# Fitting a minibinder to a fructose IIA protein

The surface this binder covers is a patch of two helices and the loops that follow them, where leucines, alanines and a phenylalanine lie beside a glutamate and exposed backbone. It belongs to the PTS system fructose IIA component from Lactobacillaceae, and the binder is a 68-residue minibinder with three helices.

Target sequence: MKNIQTIITGHGKYATGIRSAIELLAGPQDSFKYIDFSEGMSEEDLTREFNKNINTKLTLIFCDLVGGTPYKVAAKLAFENKNIKVVAGCNLASLLETIFNQYNSLDNYANELVKISKMGTQILELDDISSENEISKDGI

Starting binder: GFEELAEELLALVREFSAAPAGEKPRIAAEAQRVARRMRRRAEPFHRRYVRLLRRVVEGMVRQVRANQ

Predicted starting complex, target first:
């Protein structure tokens, strides 16, 4: 069965921070790899870390920020390798909602991650707190 | 309450991730039962979280069916 590998990457401890949340919520995920772009790393160092994990499997690279160094390095790799797709600016909910899903294409997976991220991003609106009829006031 | 059921559901999600294939159907079925109980306790405030966790459980069920 084909598996899509997901490489989570970003500035500082972004990737290991995401790992911490994913493992708290869903446990260790063998299909997830985590690469932090830490202080002192060059673009070449980061490329080397990506290449340690890139293989013949379909690979989704999940970056913190559009236009940042992890994104730039990932984009260069994706330009050269059709088995790599890149997303950036997606959220924890997108990884969690898709965590057990099977995808037969990187495009479908990437589109789902973006869709979920957009749908799950919101401002708390006080009108969304239910009226007297929807929020229990007495509890008992 | 809701929070306790949500924690119970997440424990089942973690168990599912670690479980061998033969155990996954039982865990997914239990997760479905807990998710239904959790949804019954949900307030409107919880709506998005309930939706997220239900989708996780649906993914567990799909994975089980794909491996049968």
């Amino acid at each position: 069965m084909k598996n899509i590998q997901t490489i989570i990457t970003g500035h500082g401890k972004y990737a290991t921070g995401i790992r911490s949340a994913i493992e708290l919520l869903a446990g260790p995920q063998d299909s997830f790899k985590y690469i932090d772009f830490s202080e002192g790393m060059s673009e070449e160092d980061l490329t080397r870390e990506f290449n340690k994990n890139i293989n013949t499997k379909l690979t989704l690279i999940f970056c913190d920020l559009v236009g940042g160094t992890p994104y730039k390095v990932a984009a260069k790799l994706a330009f050269e390798n059709k088995n790599i797709k890149v997303v950036a600016g997606c959220n924890l909910a997108s990884l969690l909602e898709t965590i057990f899903n099977q995808y037969n294409s990187l495009d479908n997976y990437a589109n789902e991650l973006v869709k979920i991220s957009k749908m799950g991003t919101q401002i708390l609106e006080l009108d969304d707190i239910s009226s007297e009829n929807e929020i229990s006031k007495d509890g008992i | 309450g809701f929070e306790e059921l949500a924690e119970e559901l997440l424990a089942l999600v973690r168990e599912f991730s670690a479980a061998p294939a033969g155990e996954k159907p039982r865990i997914a079925a239990e997760a479905q039962r807990v998710a239904r109980r959790m949804r019954r306790r949900a307030e409107p405030f919880h709506r998005r979280y309930v939706r997220l966790l239900r989708r996780v459980v649906e993914g567990m069920v799909r994975q089980v069916r794909a491996n049968q």

All structures and outcomes here come from computation, so they are plausible predictions that no measurement has confirmed.

On the binder's first helix, Val13 and Phe16 meet target Phe100, while Arg14 and Ser17 hydrogen-bond to the target's backbone. On its third helix, Leu52, Val56 and Met60 cover target Ala93, Leu96 and Phe100, and binder Arg55 pairs with target Glu97. Each mutant makes several swaps in the binder and is compared with the running best, initially the starting design.

## Around target Ala26 and Phe100

What happens with Arg14Trp, Ser17Gly and Glu43Arg? The modelled interaction gets weaker, and the swaps are dropped. Binder Arg14 normally hydrogen-bonds to the backbone of target Leu24, and Ser17 to target Ala26 and Gln29, while the loop residue Glu43 only grazes the target. Removing those polar anchors is a plausible cause, but the mutant has no reliable placement to inspect.

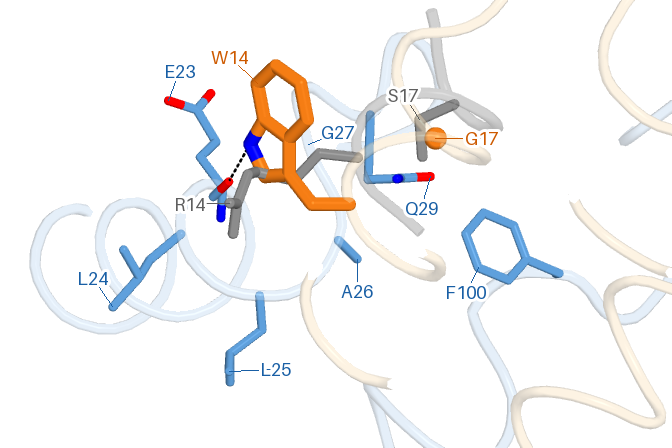
Arg14Trp and Ser17Gly near target Leu24, Ala26 and Gln29, with old side chains gray, new ones orange and target residues blue. In every panel, a dashed line is a polar contact in that particular model; a bond that most other predictions lack is treated as absent in the text.

How do Val13Ile, Ala35Leu and Gln63Asn fare? They are expected to make little difference, so the starting design stays. Isoleucine, branched and nonpolar like valine, keeps the contacts with target Ala26 and Phe100. Position 35 on the second helix stays out of the interface, and either amide at 63 just brushes target Phe100 and Gln102.

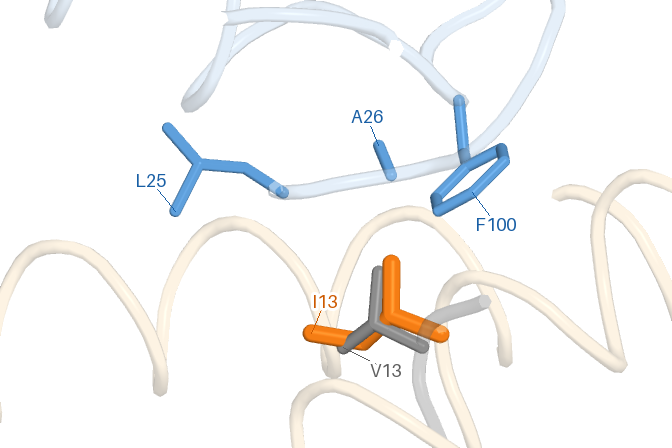
Val13Ile beside target Leu25, Ala26 and Phe100.

What about Phe16Leu, Ser17Ala and Arg62Lys? This set is expected to hurt badly, and the binder's position becomes uncertain. The swaps look conservative, yet they remove an aromatic ring from beside target Phe100, the hydroxyl that bonds to target Ala26 and Gln29, and the guanidinium group that reaches target Asn101. Any of these could matter.

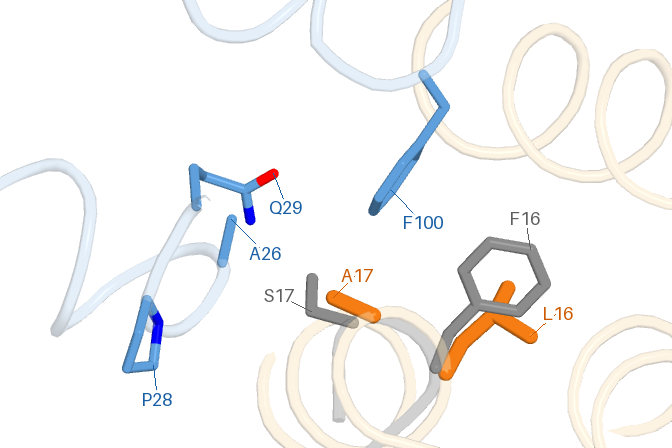
Ser17Ala and Phe16Leu, overlaid on the earlier pose, near target Ala26, Gln29 and Phe100.

Where do Arg14Glu, Met60Ile and Asn67Lys lead? The modelled interaction gets much weaker, with no dependable arrangement of the pair. Glutamate cannot donate the hydrogen bond that Arg14 gives to the backbone of target Leu24, and isoleucine may fit target Phe100 less readily than flexible methionine. Binder Asn67 has no lasting contact to lose.

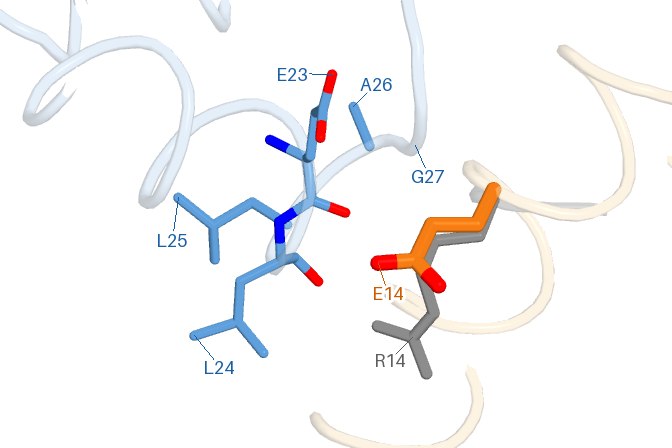
Arg14Glu, overlaid on the earlier pose, beside target Glu23, Leu24 and Ala26.

What is the effect of Met60Leu with Arg62Gly? The pair is expected to hurt. In the running best, these third-helix residues rest against target Phe100 and hydrogen-bond to target Asn101, respectively. The new contacts are uncertain, but glycine has no side chain to make that bond and may also loosen the helix.

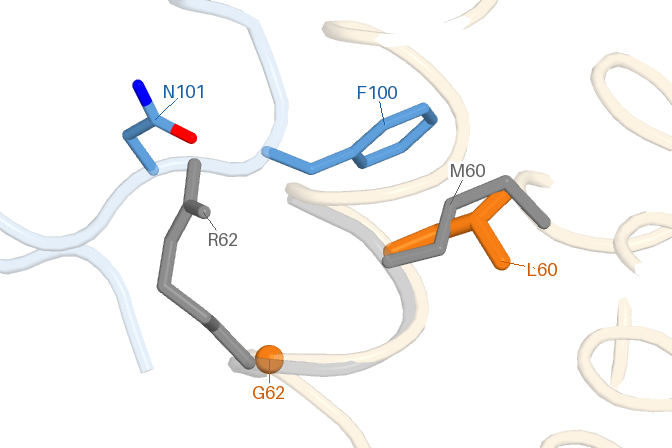
Met60Leu and Arg62Gly beside target Phe100 and Asn101.

How does the binder take Leu10Met, Val56Leu and Gly59Ile? Its modelled interaction becomes far weaker. Beforehand, Leu10 lies against target Leu25, Val56 against target Leu96 and Phe100, and Gly59 just within reach of target Phe100 and Asn101. Extra bulk at 56 and 59 could push the helix away, though no trustworthy structure shows this.

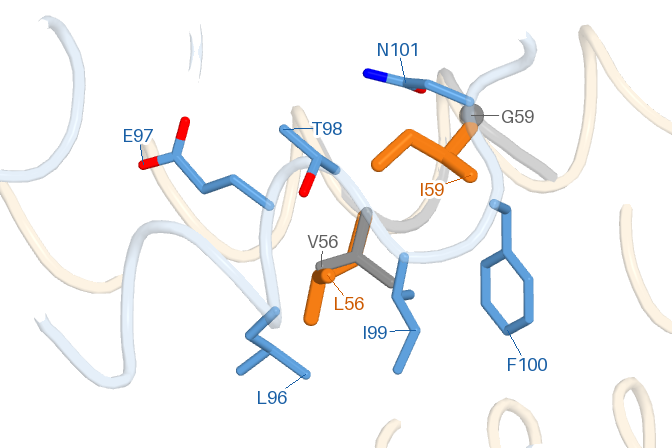
Val56Leu and Gly59Ile, overlaid on the earlier pose, near target Leu96, Phe100 and Asn101.

What comes of Phe16Thr, Glu43Thr and Leu52Ala? They are expected to hurt, and the docking is left unresolved. Binder Phe16 ordinarily meets target Phe100, and Leu52 spans target Ala93, Leu96 and Glu97. Shrinking both probably gives up buried nonpolar surface, whereas Glu43 has only a glancing contact with target Ile135 at stake.

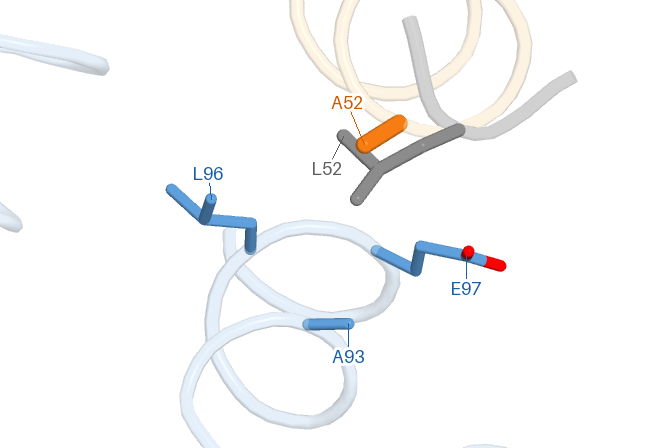
Leu52Ala opposite target Ala93, Leu96 and Glu97.

## The binder's flank and the edge at target Leu25

What do Arg39Glu, His46Gln and Val50Ala do? The modelled interaction gets stronger, and this mutant becomes the running best. None of these second- and third-helix positions holds a steady contact with the target, before or after. The binder shifts on the surface, but direct contacts do not explain the gain.

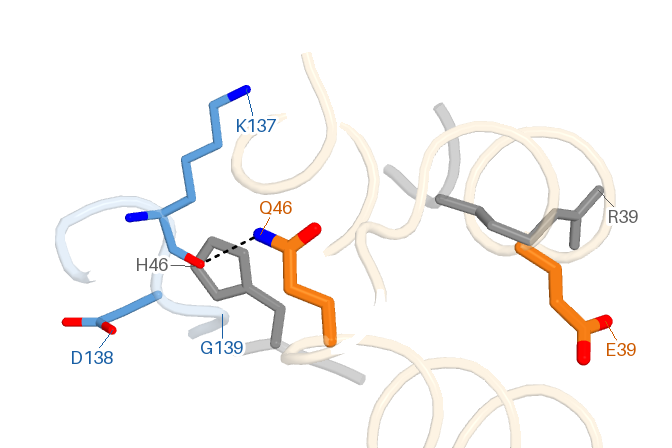
Arg39Glu and His46Gln, shown with target Lys137, Asp138 and Gly139.

On that background, how do Leu10Met, Val13Asn and Met60Leu perform? They are expected to hurt a great deal. Met10 still meets target Leu25, and Leu60 target Phe100. Asn13 trades valine's contacts with target Ala26 and Phe100 for a hydrogen bond to the backbone of target Leu25, and binder Gln63 gains one to that of target Phe100. The new bonds may not repay the cost of a polar group in a greasy spot.

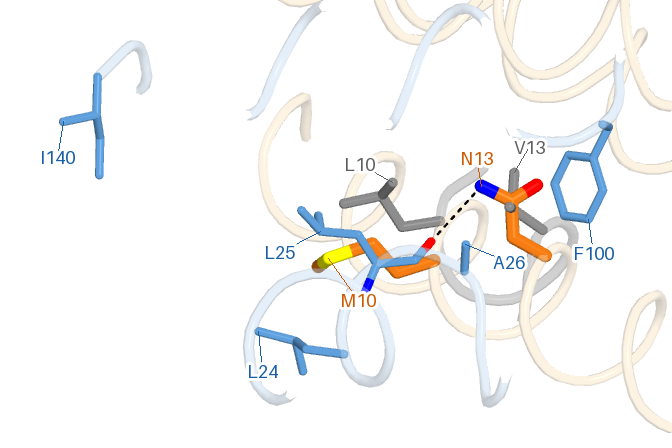
Val13Asn and Leu10Met near target Leu25, Ala26 and Phe100.

What follows from Leu10Asp, Arg62Glu and Gln63Leu? The modelled interaction weakens. Asp10 keeps little of leucine's contact with target Leu25, and Glu62 loses the hydrogen bond to target Asn101. Leu63 sits more fully against target Gln102 than glutamine does, apparently without making up the difference.

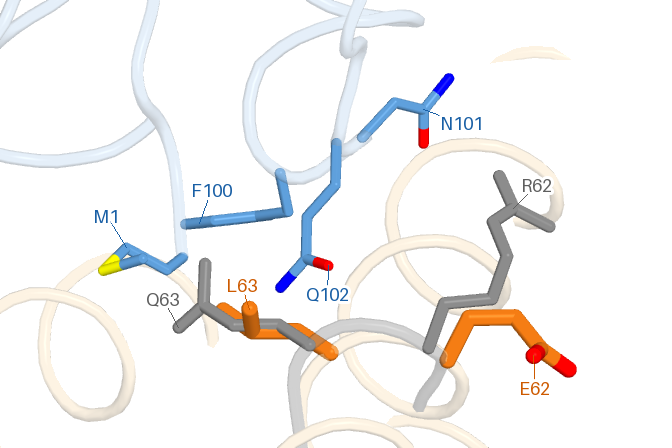
Gln63Leu and Arg62Glu beside target Phe100, Asn101 and Gln102.

And Leu10Gln, Glu43Gly and Gln46Asp? The modelled interaction is about unchanged, so the running best stays. Gln10 only skims target Leu25, Gly43 removes a negative charge near target Glu132, and position 46 remains out of contact. Elsewhere, binder Arg51 gains a salt bridge to target Glu97, while contacts with target Gln122 and Leu96 are lost. Gains and losses may cancel.

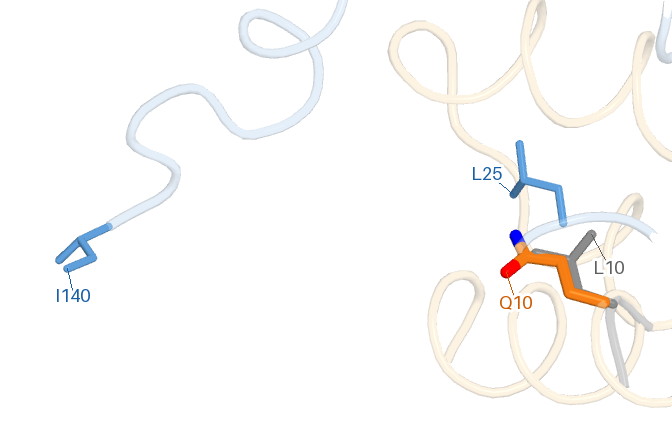
Leu10Gln near target Leu25 and Ile140.

## Target Glu97 and the surrounding rim

What do Phe45Tyr, Arg55Gln and Val56Asp bring? A much weaker modelled interaction results, without a clear binding position. Glutamine cannot keep Arg55's salt bridge to target Glu97, and aspartate puts a charge where valine nestles against target Leu96 and Phe100. Both seem costlier than adding a hydroxyl to the ring that meets target Ile129, though the effects are not separated.

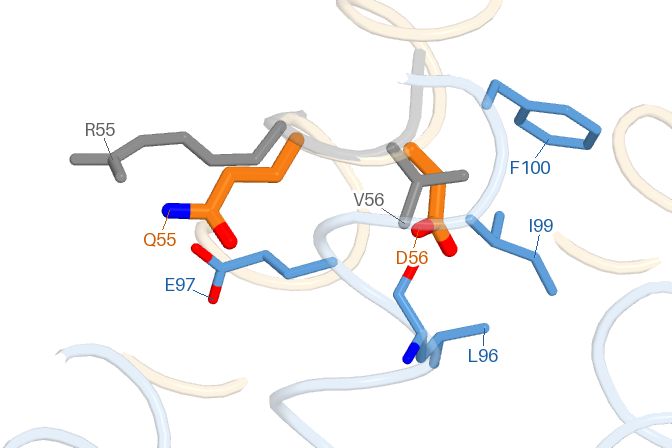
Val56Asp and Arg55Gln, overlaid on the earlier pose, near target Leu96, Glu97 and Phe100.

How about Ser17Ile, Arg62Leu and Gln63Tyr? Together they are expected to hurt severely. Nonpolar side chains replace the binder's hydrogen-bond partners for target Ala26, Gln29 and Asn101, and a large ring replaces an amide that lightly touches target Phe100 and Gln102. Lost bonds and crowding are both possible, since the mutant cannot be placed reliably.

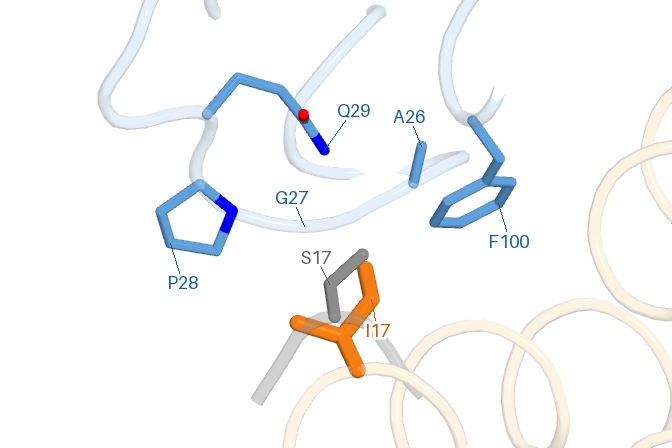
Ser17Ile beside target Ala26, Pro28 and Gln29.

What changes with Phe2Val, Leu10Tyr and Arg55Thr? The modelled interaction gets weaker. Position 2 stays clear of the target, and tyrosine takes over leucine's contact with target Leu25. Thr55 still touches target Glu97 but has no charge to pair with it, making the missing salt bridge a likely contributor.

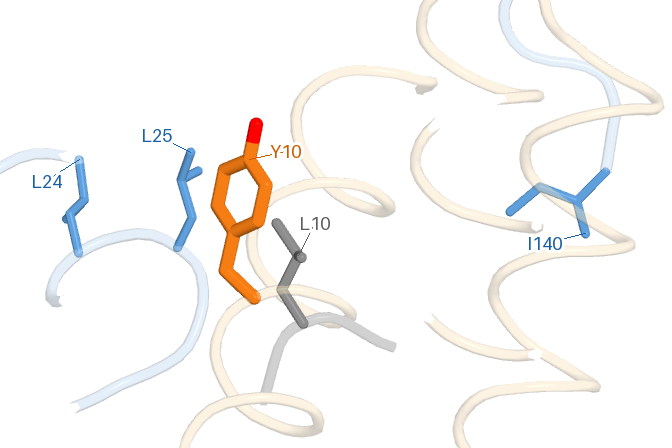
Leu10Tyr near target Leu24, Leu25 and Ile140.

Where do Glu3Asp, Leu10Val and Phe45Arg leave the design? They are expected to help, and all three enter the running best. Val10 preserves the nonpolar contact with target Leu25, while position 3 loses a faint touch on target Asp138 and position 45 lets go of target Ile129. Binder Arg14 gains a hydrogen bond to the backbone of target Glu23, so the benefit may be indirect.

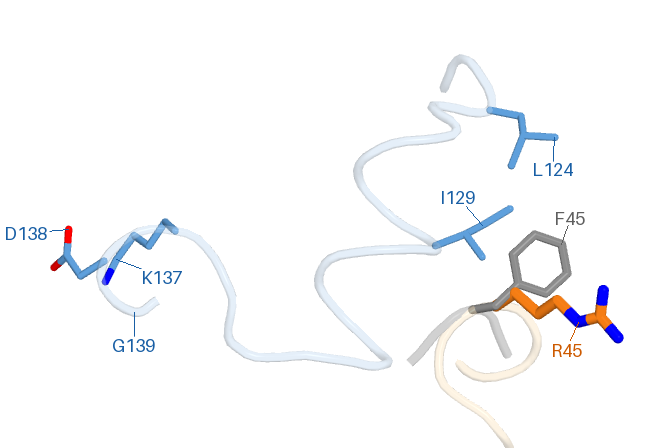
Phe45Arg, shown with target Leu124, Ile129 and Asp138.

## Along the binder's third helix

What happens with two tyrosines, Leu52Tyr and Gly59Tyr? The modelled interaction becomes far weaker, and no convincing complex emerges. In the running best, Leu52 fits against target Ala93, Leu96 and Glu97, and Gly59 passes close to target Phe100 and Asn101. There may be too little room for a ring at one or both sites.

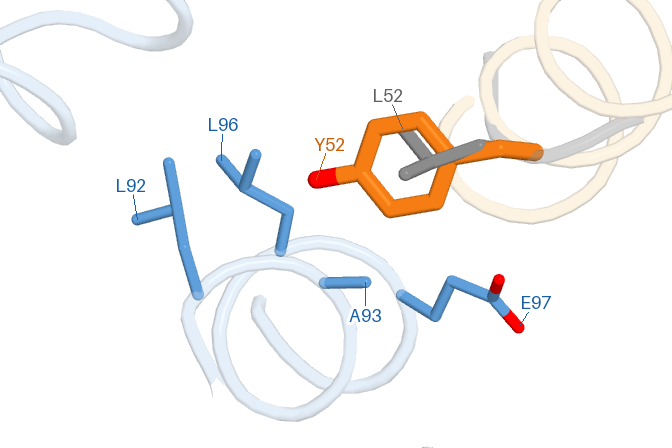
Leu52Tyr, overlaid on the earlier pose, opposite target Ala93, Leu96 and Glu97.

How do Arg48Phe and Met60Phe compare? They are expected to hurt greatly. Phe48 lies against target Ala93, Met119 and Gly120, where arginine only brushes the latter two, and Phe60 keeps methionine's contact with target Phe100. Binder Arg55 even gains a salt bridge to target Glu112. These contacts do not account for the loss.

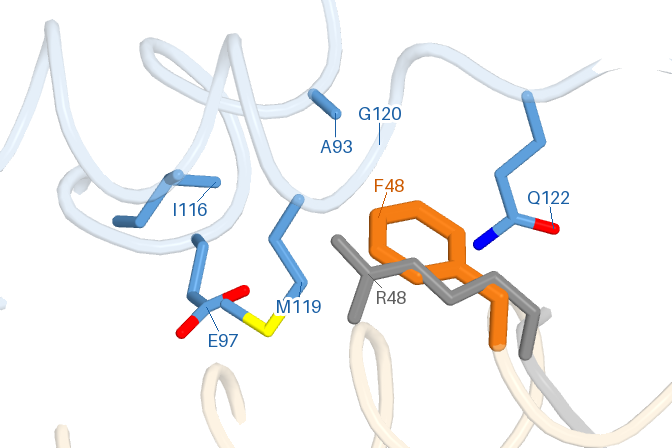
Arg48Phe near target Ala93, Met119 and Gly120.

What results from Tyr49Glu, Leu52Tyr and Gly59Asp? The modelled interaction is much weaker, and its geometry is uncertain. Acids replace residues that graze target Leu25 and Phe100, and tyrosine again takes leucine's place over target Ala93 and Leu96. Crowding or buried charge could be responsible. Every mutant so far that enlarges Gly59 fares badly, though always with other swaps alongside.

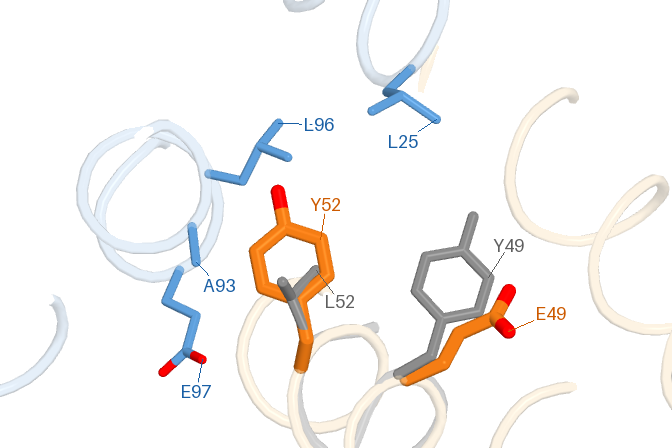
Leu52Tyr and Tyr49Glu, overlaid on the earlier pose, near target Leu25, Ala93 and Leu96.

What do Arg48Gly and Gln63Asn do together? The modelled interaction gets stronger, and both swaps are kept. Gly48 gives up marginal contacts with target Met119 and Gly120, while neighboring binder Arg47 gains a salt bridge to target Glu132. Asn63 settles against target Phe100 and hydrogen-bonds to its backbone, where glutamine makes only light contact. Gln63Asn makes no such bond in the earlier mutant containing it, so the shorter amide's fit probably depends on its surroundings.

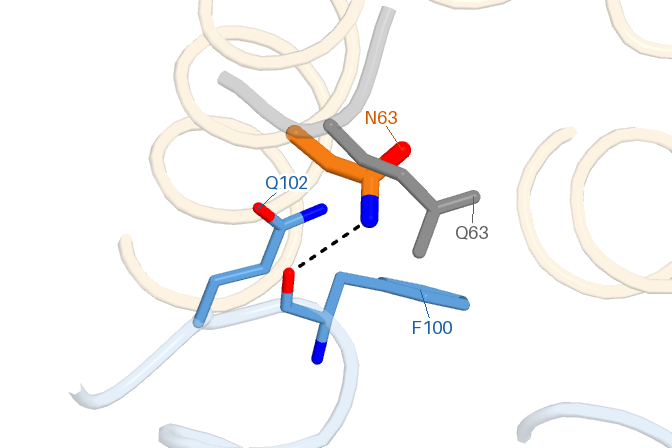
Gln63Asn beside target Phe100 and Gln102.

## The whole interface

The best design overall carries Glu3Asp, Leu10Val, Arg39Glu, Phe45Arg, His46Gln, Arg48Gly, Val50Ala and Gln63Asn. Its modelled interaction is far stronger than the starting design's, and its interface is predicted with confidence.

Final binder: GFDELAEELVALVREFSAAPAGEKPRIAAEAQRVARRMERRAEPRQRGYARLLRRVVEGMVRNVRANQ

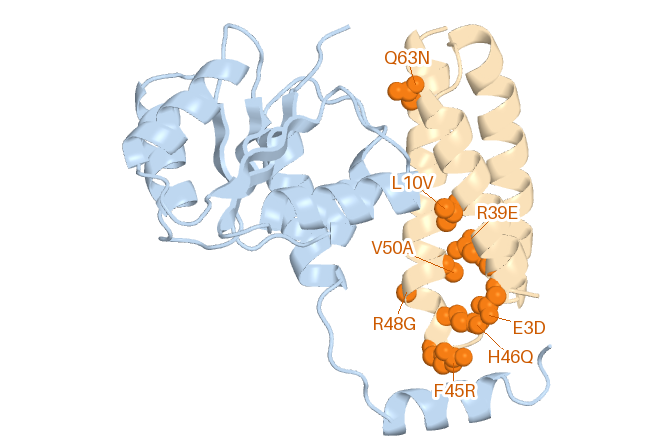
The final complex, with the target pale blue, the binder pale orange and side chains that differ from the start as orange spheres.

The predictions favor a binder that surrounds target Phe100 with nonpolar side chains, here Val13, Phe16, Val56 and Met60, and covers target Ala93 and Leu96 with a medium-sized one, Leu52. Binder position 10, beside target Leu25, looks more forgiving, and valine is enough there.

Around that core, they favor well-placed polar groups: Arg14 and Ser17 for the target's backbone at Glu23, Leu24 and Ala26, Arg62 for target Asn101, and Asn63 for the backbone of target Phe100. Binder Arg55 and Arg47 supply positive charges for target Glu97 and Glu132.

Because the swaps come in groups, the warnings are inferences. The predictions favor keeping polar or charged groups out of binder positions 13 and 56, avoiding extra bulk at 52 and 59, and preserving the polar anchors at 14, 17, 55 and 62. Every predicted gain here leaves those residues intact and adjusts the edges around them.